Nanobody substitutions against a Prevotellaceae DUF4878 domain-containing protein

Target sequence: MKNLLYLAIAFLVLSACSQASPEEEAAKAAQGYYARLLDNSPEDFLKGRVGADSLPEAYKAQLLKNYQQYMEEMVETHGGIREVRVSENTGYRDTTQNLTYVFLMLCFNDSTQEEVTVPMLNVSGEWKMK

Starting nanobody sequence: QVQLVESGGGLVQAGDSLTLSCAASGRTYSNDTMGWFRQHPGKEREFVASINTSFGLIYYADSVKGRFTISRDDVKNMVYLQMNSLKPEDTAVYYCAADYGSSSRWKNKTNLYWGQGTQVTVSS

Co-folded model of the target and the binder:
Amino acid sequence: MKNLLYLAIAFLVLSACSQASPEEEAAKAAQGYYARLLDNSPEDFLKGRVGADSLPEAYKAQLLKNYQQYMEEMVETHGGIREVRVSENTGYRDTTQNLTYVFLMLCFNDSTQEEVTVPMLNVSGEWKMK
Amino acid sequence: QVQLVESGGGLVQAGDSLTLSCAASGRTYSNDTMGWFRQHPGKEREFVASINTSFGLIYYADSVKGRFTISRDDVKNMVYLQMNSLKPEDTAVYYCAADYGSSSRWKNKTNLYWGQGTQVTVSS
């Protein structure tokens, strides 16, 4: 009885976890993709783009080089990206283009920050960067 | 050598929508940022919007955020600016621009490539 009650309480606590809006879900997905870039997994970042599997191999190779060059530029200009957070600004939906725009905060080692906009598309229940 | 050709400008009324297009040729996909500036009569060019081709990262000037949408077709080498809810103060020559660099930070860039510009006039 006690163990079943603890399991039921734990289940209810998990079930009562946030009911995130589509904008919040999209923002967490975008943050997750950028975290992979920071963890030196640029291929996993690339897989987060809509249609990445259909891109020519030469173009994918160029994108991976571009991601590395961007990260090197951030090191040179800001000491590198320390973390990527979901911005406190609420994302918004553009129903005309079926896109969800989310805001990420790039936090740099030089103690500065930059808010960027990431267009997101839900493809069969999975959030992808557009 | 990058070449940029704008189209889609014209005379419209306040509240109308207009789509600008920019055809790019001669560019590589390497770390390009493309976007739009505009020049009001008697003023310096000002930033409007940009999109980084590698990340799809988008920046907007505060004056257009929520009304303008930038997008890109990498296969066609096209950049678009959808302008909604146009106001008389949006009247300007709109320039497509491209950057060899990897960043949408154009504050000190000196090697931007420019199109010839397209006039947008919004009557009250």

The site on the target combined a helical face, including Tyr34, Leu37, Phe45, Asn66, Tyr67, Tyr70 and Glu73, with a strand surface formed by Tyr101 and the stretch from Glu114 to Pro119. Arg49 and Lys130 lay in neighbouring loops. Residues are numbered sequentially along each chain, with no antibody numbering scheme. All structures and binding outcomes described here came from calculation, and none was measured.

The starting nanobody met the target mainly through CDR2. Its Ser54 and Phe55 faced the helices, while Leu57, Ile58 and Tyr59 ran along the strand. In CDR1, Tyr29 and Asn31 touched the target's Tyr59 and Asn66, and in CDR3, Arg105 formed a salt bridge with the target's Glu114. Each step was compared with the parent sequence, meaning the best design up to that point.

Step 1 made the CDR2 substitution S54E, which came out behind in the prediction. The binder's Ser54 had hydrogen bonded through its backbone to the target's Arg49 and Tyr67, and had both rested against and hydrogen bonded to Asn66. With glutamate, the complex could not be modelled reliably. A longer, charged side chain may have been hard to fit so close to the helix. Serine was retained.

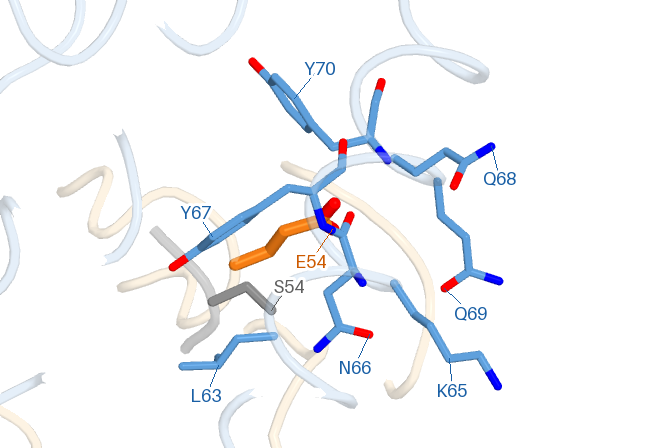
S54E laid onto the earlier pose near target Asn66, Tyr67 and Tyr70, with the old side chain gray, the new one orange and target residues blue. These views use one predicted model apiece and draw its polar contacts as dashes; some don't hold up in repeat predictions, and the text doesn't count them.

Step 2 introduced I58L in CDR2, and the predicted effect was positive. Like isoleucine, leucine lay against the target's Tyr101, Thr117 and Pro119 and kept the backbone-to-backbone hydrogen bond with Thr117. Elsewhere, the binder's Thr53 lost its backbone hydrogen bond to the target's Arg49. These contacts did not explain the gain, although moving the side-chain branch away from the backbone may have improved the fit. I58L entered the parent sequence.

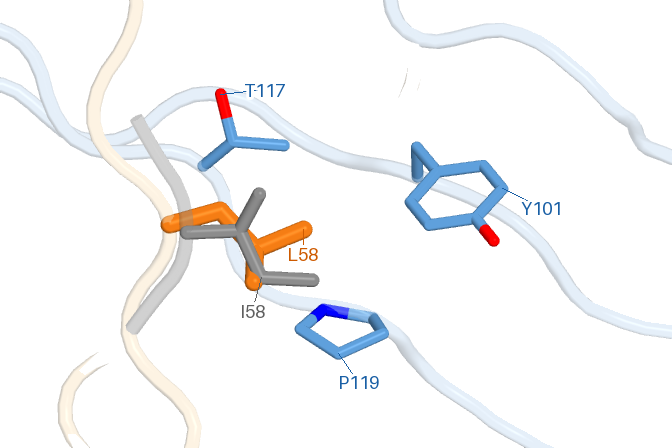
I58L beside target Tyr101, Thr117 and Pro119.

In step 3, F55K in CDR2 produced a large predicted loss. The binder's Phe55 had sat among the target's Tyr34, Leu37, Phe45, Tyr67 and Tyr70, and the lysine variant gave no dependable binding arrangement. Burying a charge among these aromatic and aliphatic side chains would probably be costly. The substitution was dropped.

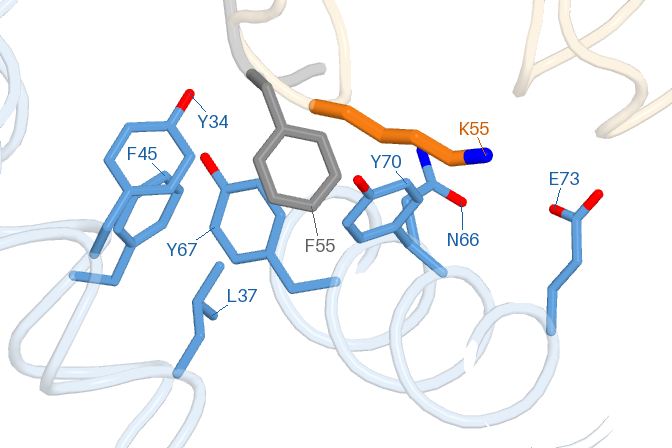
F55K among target Tyr34, Leu37, Phe45, Tyr67 and Tyr70.

Step 4 moved to CDR3 with S103R, which left the prediction essentially level. Serine had hydrogen bonded to the target's Glu73, but arginine made no consistent contact, despite carrying the opposite charge to that glutamate. The binder's Tyr29 also left the target's Tyr59. Neither interaction seemed to matter much in this background, and the parent sequence stayed as it was.

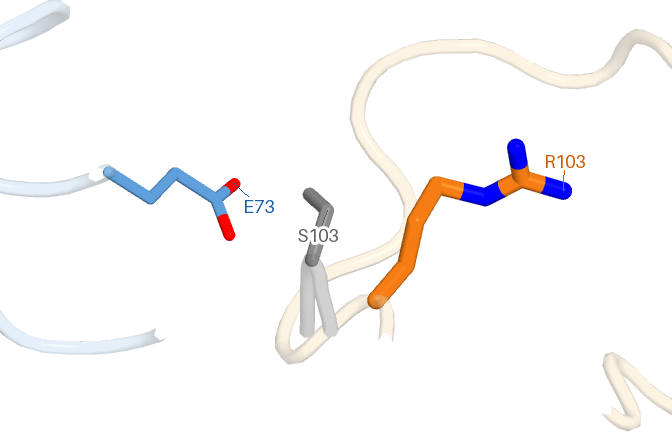
S103R near target Glu73.

Step 5 tested S102Y, also in CDR3, and predicted binding was about the same. Serine had only grazed the target's Gln69 and Glu73. Tyrosine lay against both, reached Tyr70 and hydrogen bonded to Glu73, while the binder's framework residue Thr69 lost a hydrogen bond to the target's Tyr92. The changes may have offset each other, or the added contact may have been worth little. Tyrosine was not adopted.

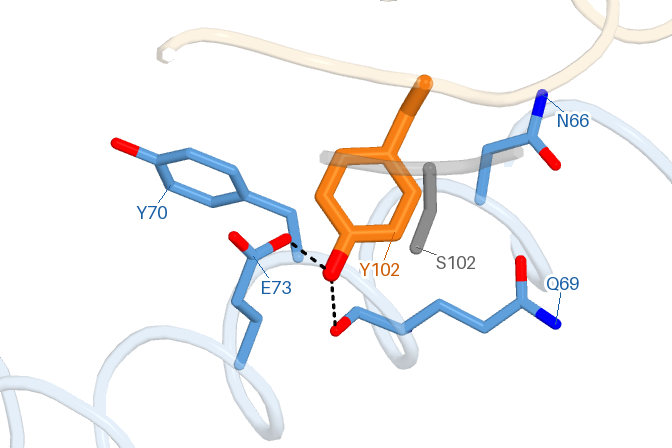
S102Y with target Asn66, Gln69, Tyr70 and Glu73.

With Y59P in CDR2, step 6 fell far behind in the prediction. The binder's Tyr59 had covered the target's Glu114 and Val116, and the proline variant could not be placed on the target with confidence. Proline removes the aromatic ring, lacks a backbone NH and restricts the chain's shape, so it plausibly disrupted the segment that paired with the target strand. Tyrosine stayed.

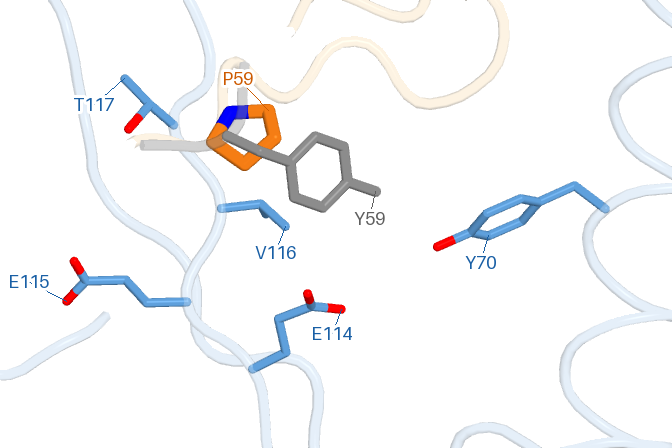
Y59P laid onto the earlier pose, next to target Glu114, Glu115, Val116 and Thr117.

Step 7, S104M in CDR3, made no appreciable difference to the prediction. Both serine and methionine touched the target's Tyr70, so the longer nonpolar side chain found no new partner. In the binder's framework, Tyr60 lost contact with the target's Thr117, and Thr69 lost its hydrogen bond to Tyr92. The substitution was not carried forward.

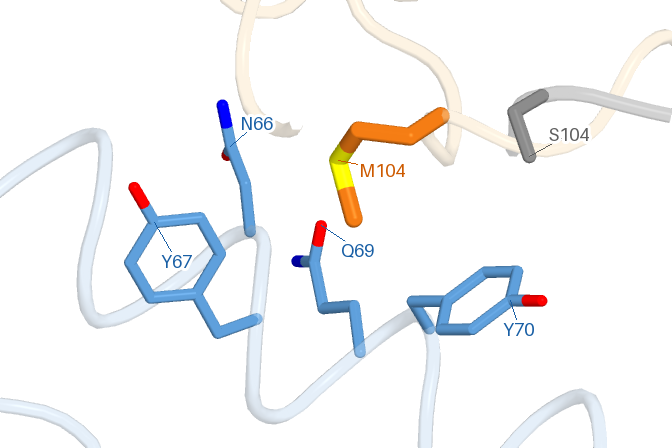
S104M near target Asn66, Tyr67, Gln69 and Tyr70, with the old binder laid onto the new pose.

The L58N variant of step 8 was predicted to bind more weakly. Asparagine preserved the backbone pairing and contact with the target's Thr117 but no longer reached Tyr101 or Pro119. The binder's Phe55 also lost the target's Tyr34, and its Thr69 lost the bond to Tyr92. Asparagine resembles leucine in outline but is polar, which suggested that backbone pairing needed the support of a nonpolar side chain against the tyrosine and proline rings. Leucine remained.

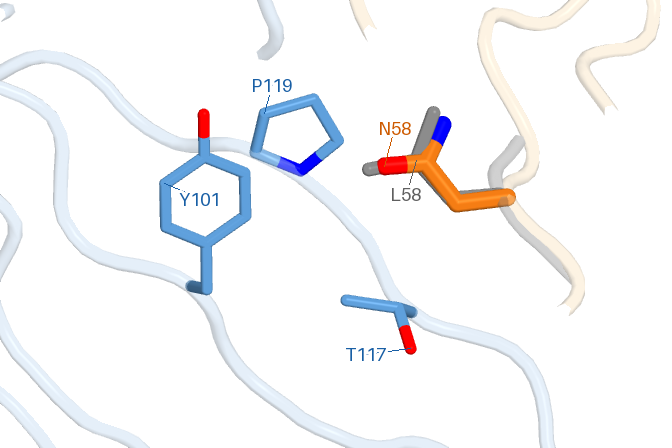
L58N beside target Tyr101, Thr117 and Pro119.

Step 9 tried S54G, and the predicted effect was negative. Serine had been in close contact with the target's Asn66 and had hydrogen bonded to it and to Arg49. Glycine only brushed Arg49, Leu63, Asn66 and Tyr67. The binder's Leu57 and Tyr59 gained interactions with the target's Tyr70, while its Thr69 lost the bond to Tyr92. Taken with the glutamate result, this pointed to a space that suited a small side chain better than a long one or none. Ser54 was kept.

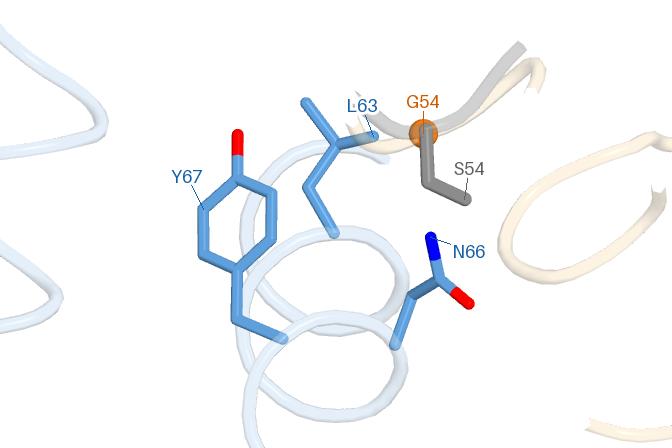
S54G near target Leu63, Asn66 and Tyr67.

Step 10 placed N52I in CDR2 and came out ahead in the prediction. Asparagine had made no persistent contact with the target, whereas isoleucine settled against Tyr70. Covering that ring with a nonpolar group was a likely source of the gain. The binder's Ser54 lost its hydrogen bond to the target's Asn66, so that particular bond appeared dispensable. The parent sequence now carried N52I/I58L.

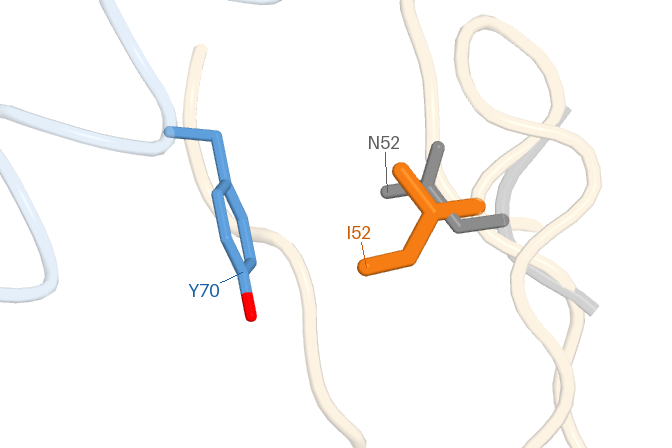
N52I next to target Tyr70.

For step 11 the substitution was F55L, and the predicted gain was large. Leucine kept phenylalanine's contacts with the target's Tyr34, Phe45, Tyr67 and Tyr70 but did not reach Leu37. Around it, the binder's Leu57 gained contact with Tyr34, and CDR1 engaged the target's Asn66 through a backbone hydrogen bond from Tyr29 and contact from Asp32. The binder's Ser54 gave up a backbone hydrogen bond to Tyr67, and its Arg105 left the target's Met74. A smaller side chain that was still hydrophobic may have let the surrounding loops seat better. The parent sequence became N52I/F55L/I58L.

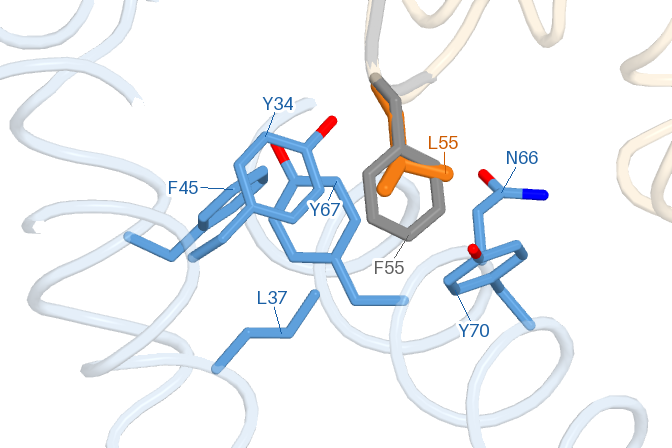
F55L among target Tyr34, Leu37, Phe45, Tyr67 and Tyr70.

Step 12 repeated S103R on this parent sequence, and the variant was predicted to bind much more weakly. Ser103 now had no consistent target contact, and arginine only skimmed the target's Glu73. The larger changes were in CDR1, where Tyr29 lost its hold on the target's Gln62 and Asn66, and Asp32 also left Asn66. The substitution that had been neutral in step 4 may have been costly here because it disturbed the newer CDR1 arrangement. It was discarded.

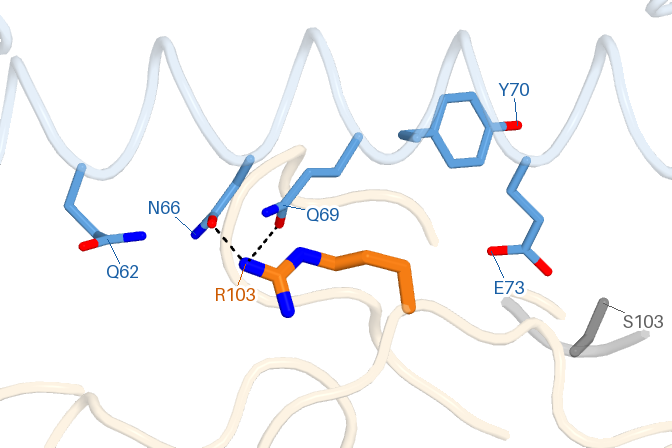
S103R near target Gln62, Asn66, Gln69, Tyr70 and Glu73, with the old binder laid onto the new pose.

In step 13, G56D in CDR2 gave a predicted loss. Aspartate, like glycine, lay only at the fringe of the target's Thr117, Pro119 and Lys130, and formed no salt bridge with the lysine. The binder's Asn31, Gly101 and Ser103 picked up interactions with the target's Asn66, Gln69 and Tyr70, respectively. However, its Tyr29 and Asp32 lost their links to Asn66, and Ser54 lost its backbone bond to Arg49. A side chain here may have altered the CDR2 turn. Glycine was retained.

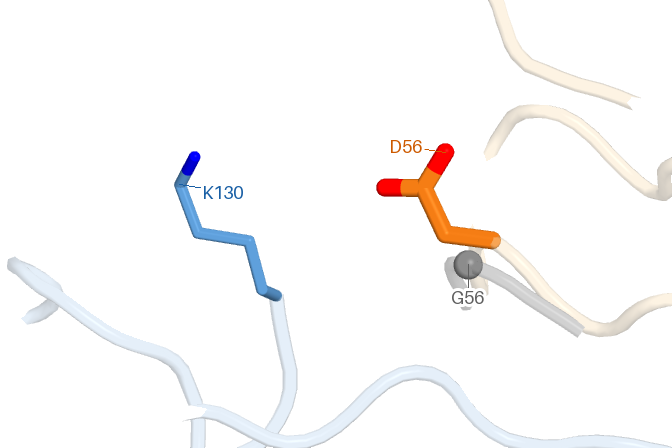
G56D near target Lys130.

Step 14 put N108P into CDR3, with a strongly negative predicted effect. Neither asparagine nor proline made lasting contact with the target. Even so, the binder's Tyr29 and Asp32 lost their interactions with the target's Asn66, and Ser54 lost its bond to Arg49. The effect was presumably indirect, perhaps through proline reshaping CDR3 and shifting the nanobody on the site. The parent sequence was unchanged.

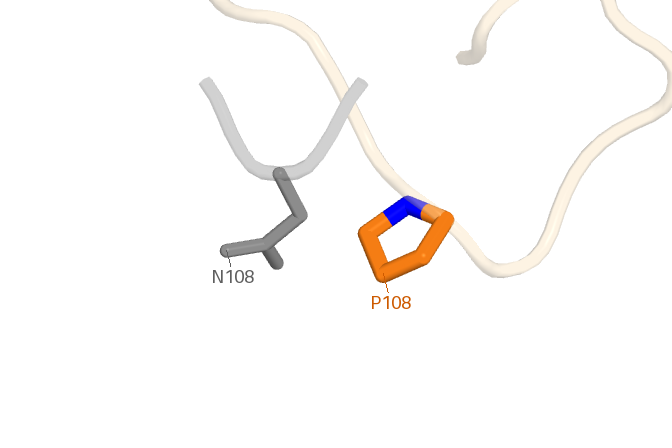
N108P with the old binder laid onto the new pose and no target residue close enough to be drawn.

D32Q in CDR1, tried in step 15, came out behind in the prediction. Aspartate had rested against the target's Asn66, while the longer, neutral glutamine found no stable partner. The binder's Tyr29 also lost its interactions with the target's Gln62 and Asn66, and the Ser54 bond to Arg49 disappeared. The short acidic side chain may have helped hold CDR1 against the helix. Asp32 stayed.

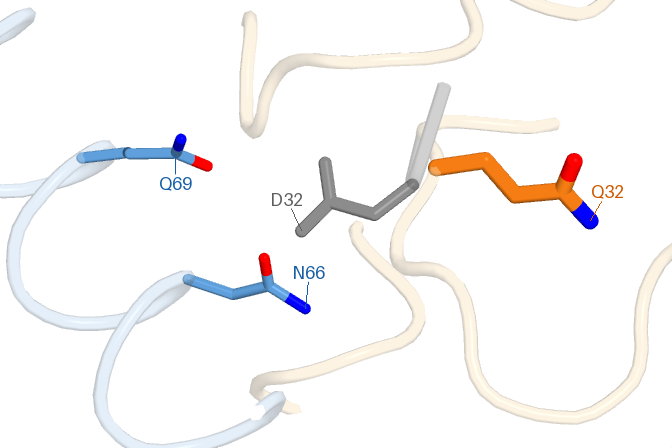
D32Q beside target Asn66 and Gln69.

Step 16 made the reversion L58I, which was predicted to bind more weakly. Isoleucine held the backbone bond to the target's Thr117 and still touched Thr117 and Pro119, but in this background it missed Tyr101. Leucine had thus been favored over its isomer in both backgrounds, suggesting that shape mattered here as well as hydrophobicity. The reversion was not kept.

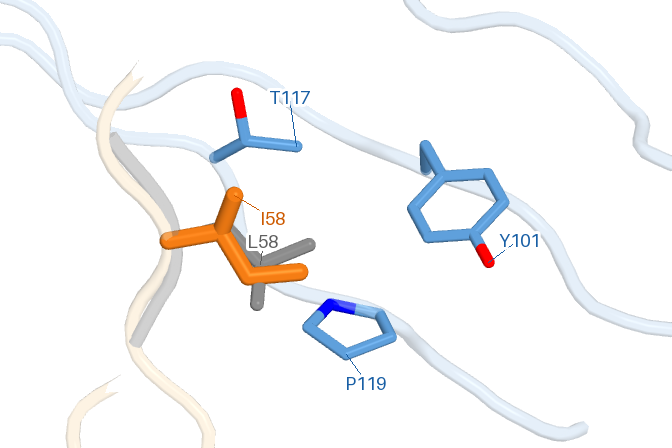
L58I with target Tyr101, Thr117 and Pro119.

Step 17 introduced L57Y in CDR2 and brought a large predicted loss. Tyrosine kept leucine's contacts with the target's Tyr34, Tyr70 and Val116 and extended to Leu106. The binder's Ser54 and Leu55 gained backbone hydrogen bonds to Tyr67 and Tyr34, but Ser54 lost its bond to Arg49. In CDR1, Tyr29 shifted from the target's Gln62 and Asn66 to its Tyr59. The bulkier ring may have wedged the binder into a poorer position despite the added contacts. Leu57 was retained.

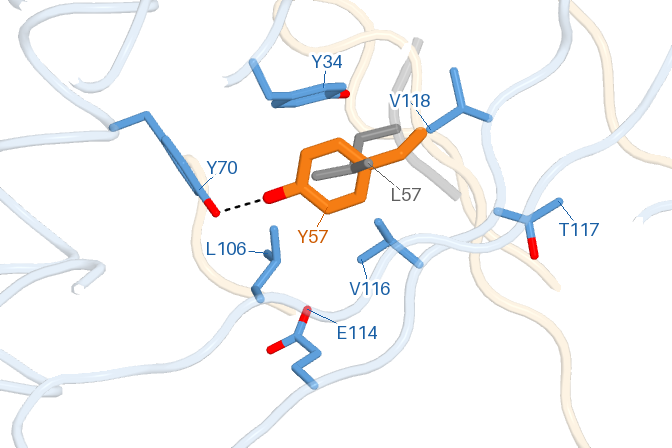
L57Y among target Tyr34, Tyr70, Leu106 and Val116.

In step 18, the predicted effect of G56R was negative. Where glycine had made only glancing contact, arginine lay against the target's Lys130 and brought its positive charge close to Arg49. The binder's Arg72 moved away from Arg49 and its Tyr59 gained a hydrogen bond to the target's Tyr70, but Tyr29 and Asp32 again lost their links to Asn66. Charge repulsion may have contributed. Since aspartate had also fallen behind, though, a preference for glycine in this turn was the simpler reading. Gly56 remained.

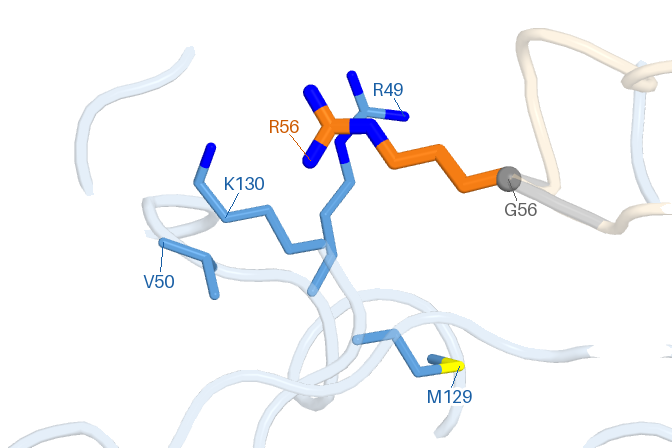
G56R near target Arg49, Val50, Met129 and Lys130.

The best design overall was N52I/F55L/I58L, which came out far ahead of the starting nanobody in the prediction and had a confidently modelled interface.

Final nanobody sequence: QVQLVESGGGLVQAGDSLTLSCAASGRTYSNDTMGWFRQHPGKEREFVASIITSLGLLYYADSVKGRFTISRDDVKNMVYLQMNSLKPEDTAVYYCAADYGSSSRWKNKTNLYWGQGTQVTVSS

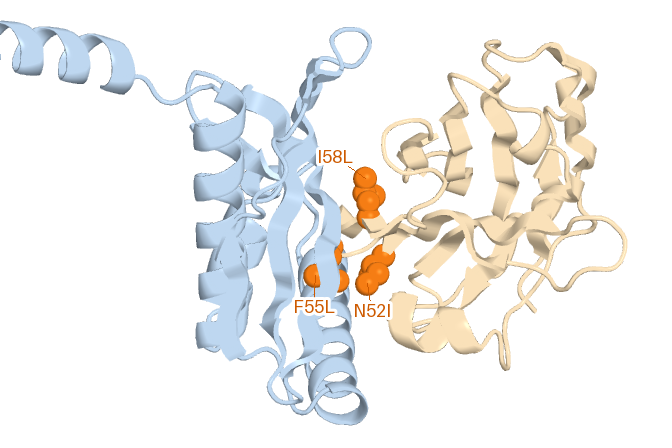
The whole final complex, with the target pale blue, the binder pale orange and the side chains that differ from the start shown as orange spheres.

Against this target, the predictions favored a CDR2 with medium-sized aliphatic side chains bridging the helices and the strand. These were Ile52 against the target's Tyr70, Leu55 among Tyr34, Phe45, Tyr67 and Tyr70, Leu57 against Tyr34, Tyr70 and Val116, and Leu58 over Tyr101 and Pro119, with its backbone paired to Thr117. They also favored keeping the binder's small Ser54 beside the target's Arg49 and Asn66, Gly56 in the turn, Tyr59 along the strand, and Tyr29 and Asp32 at the helix bearing Asn66. In the final model, the framework residues Lys65 and Asp74 added salt bridges to the target's Glu115 and Arg49, although their contribution was not tested.

The predictions disfavored the charged residues tried at binder positions 54 to 56, glycine at 54, aromatic bulk at 55 or 57, asparagine or isoleucine at 58, glutamine at 32, and proline at 59 or 108. Larger CDR3 side chains at 102 to 104 brought no predicted benefit, and arginine at 103 was costly in the final background. Overall, the modelled gains went with well-fitted nonpolar side chains in CDR2 and a CDR1 that stayed seated, more than with simply adding contacts.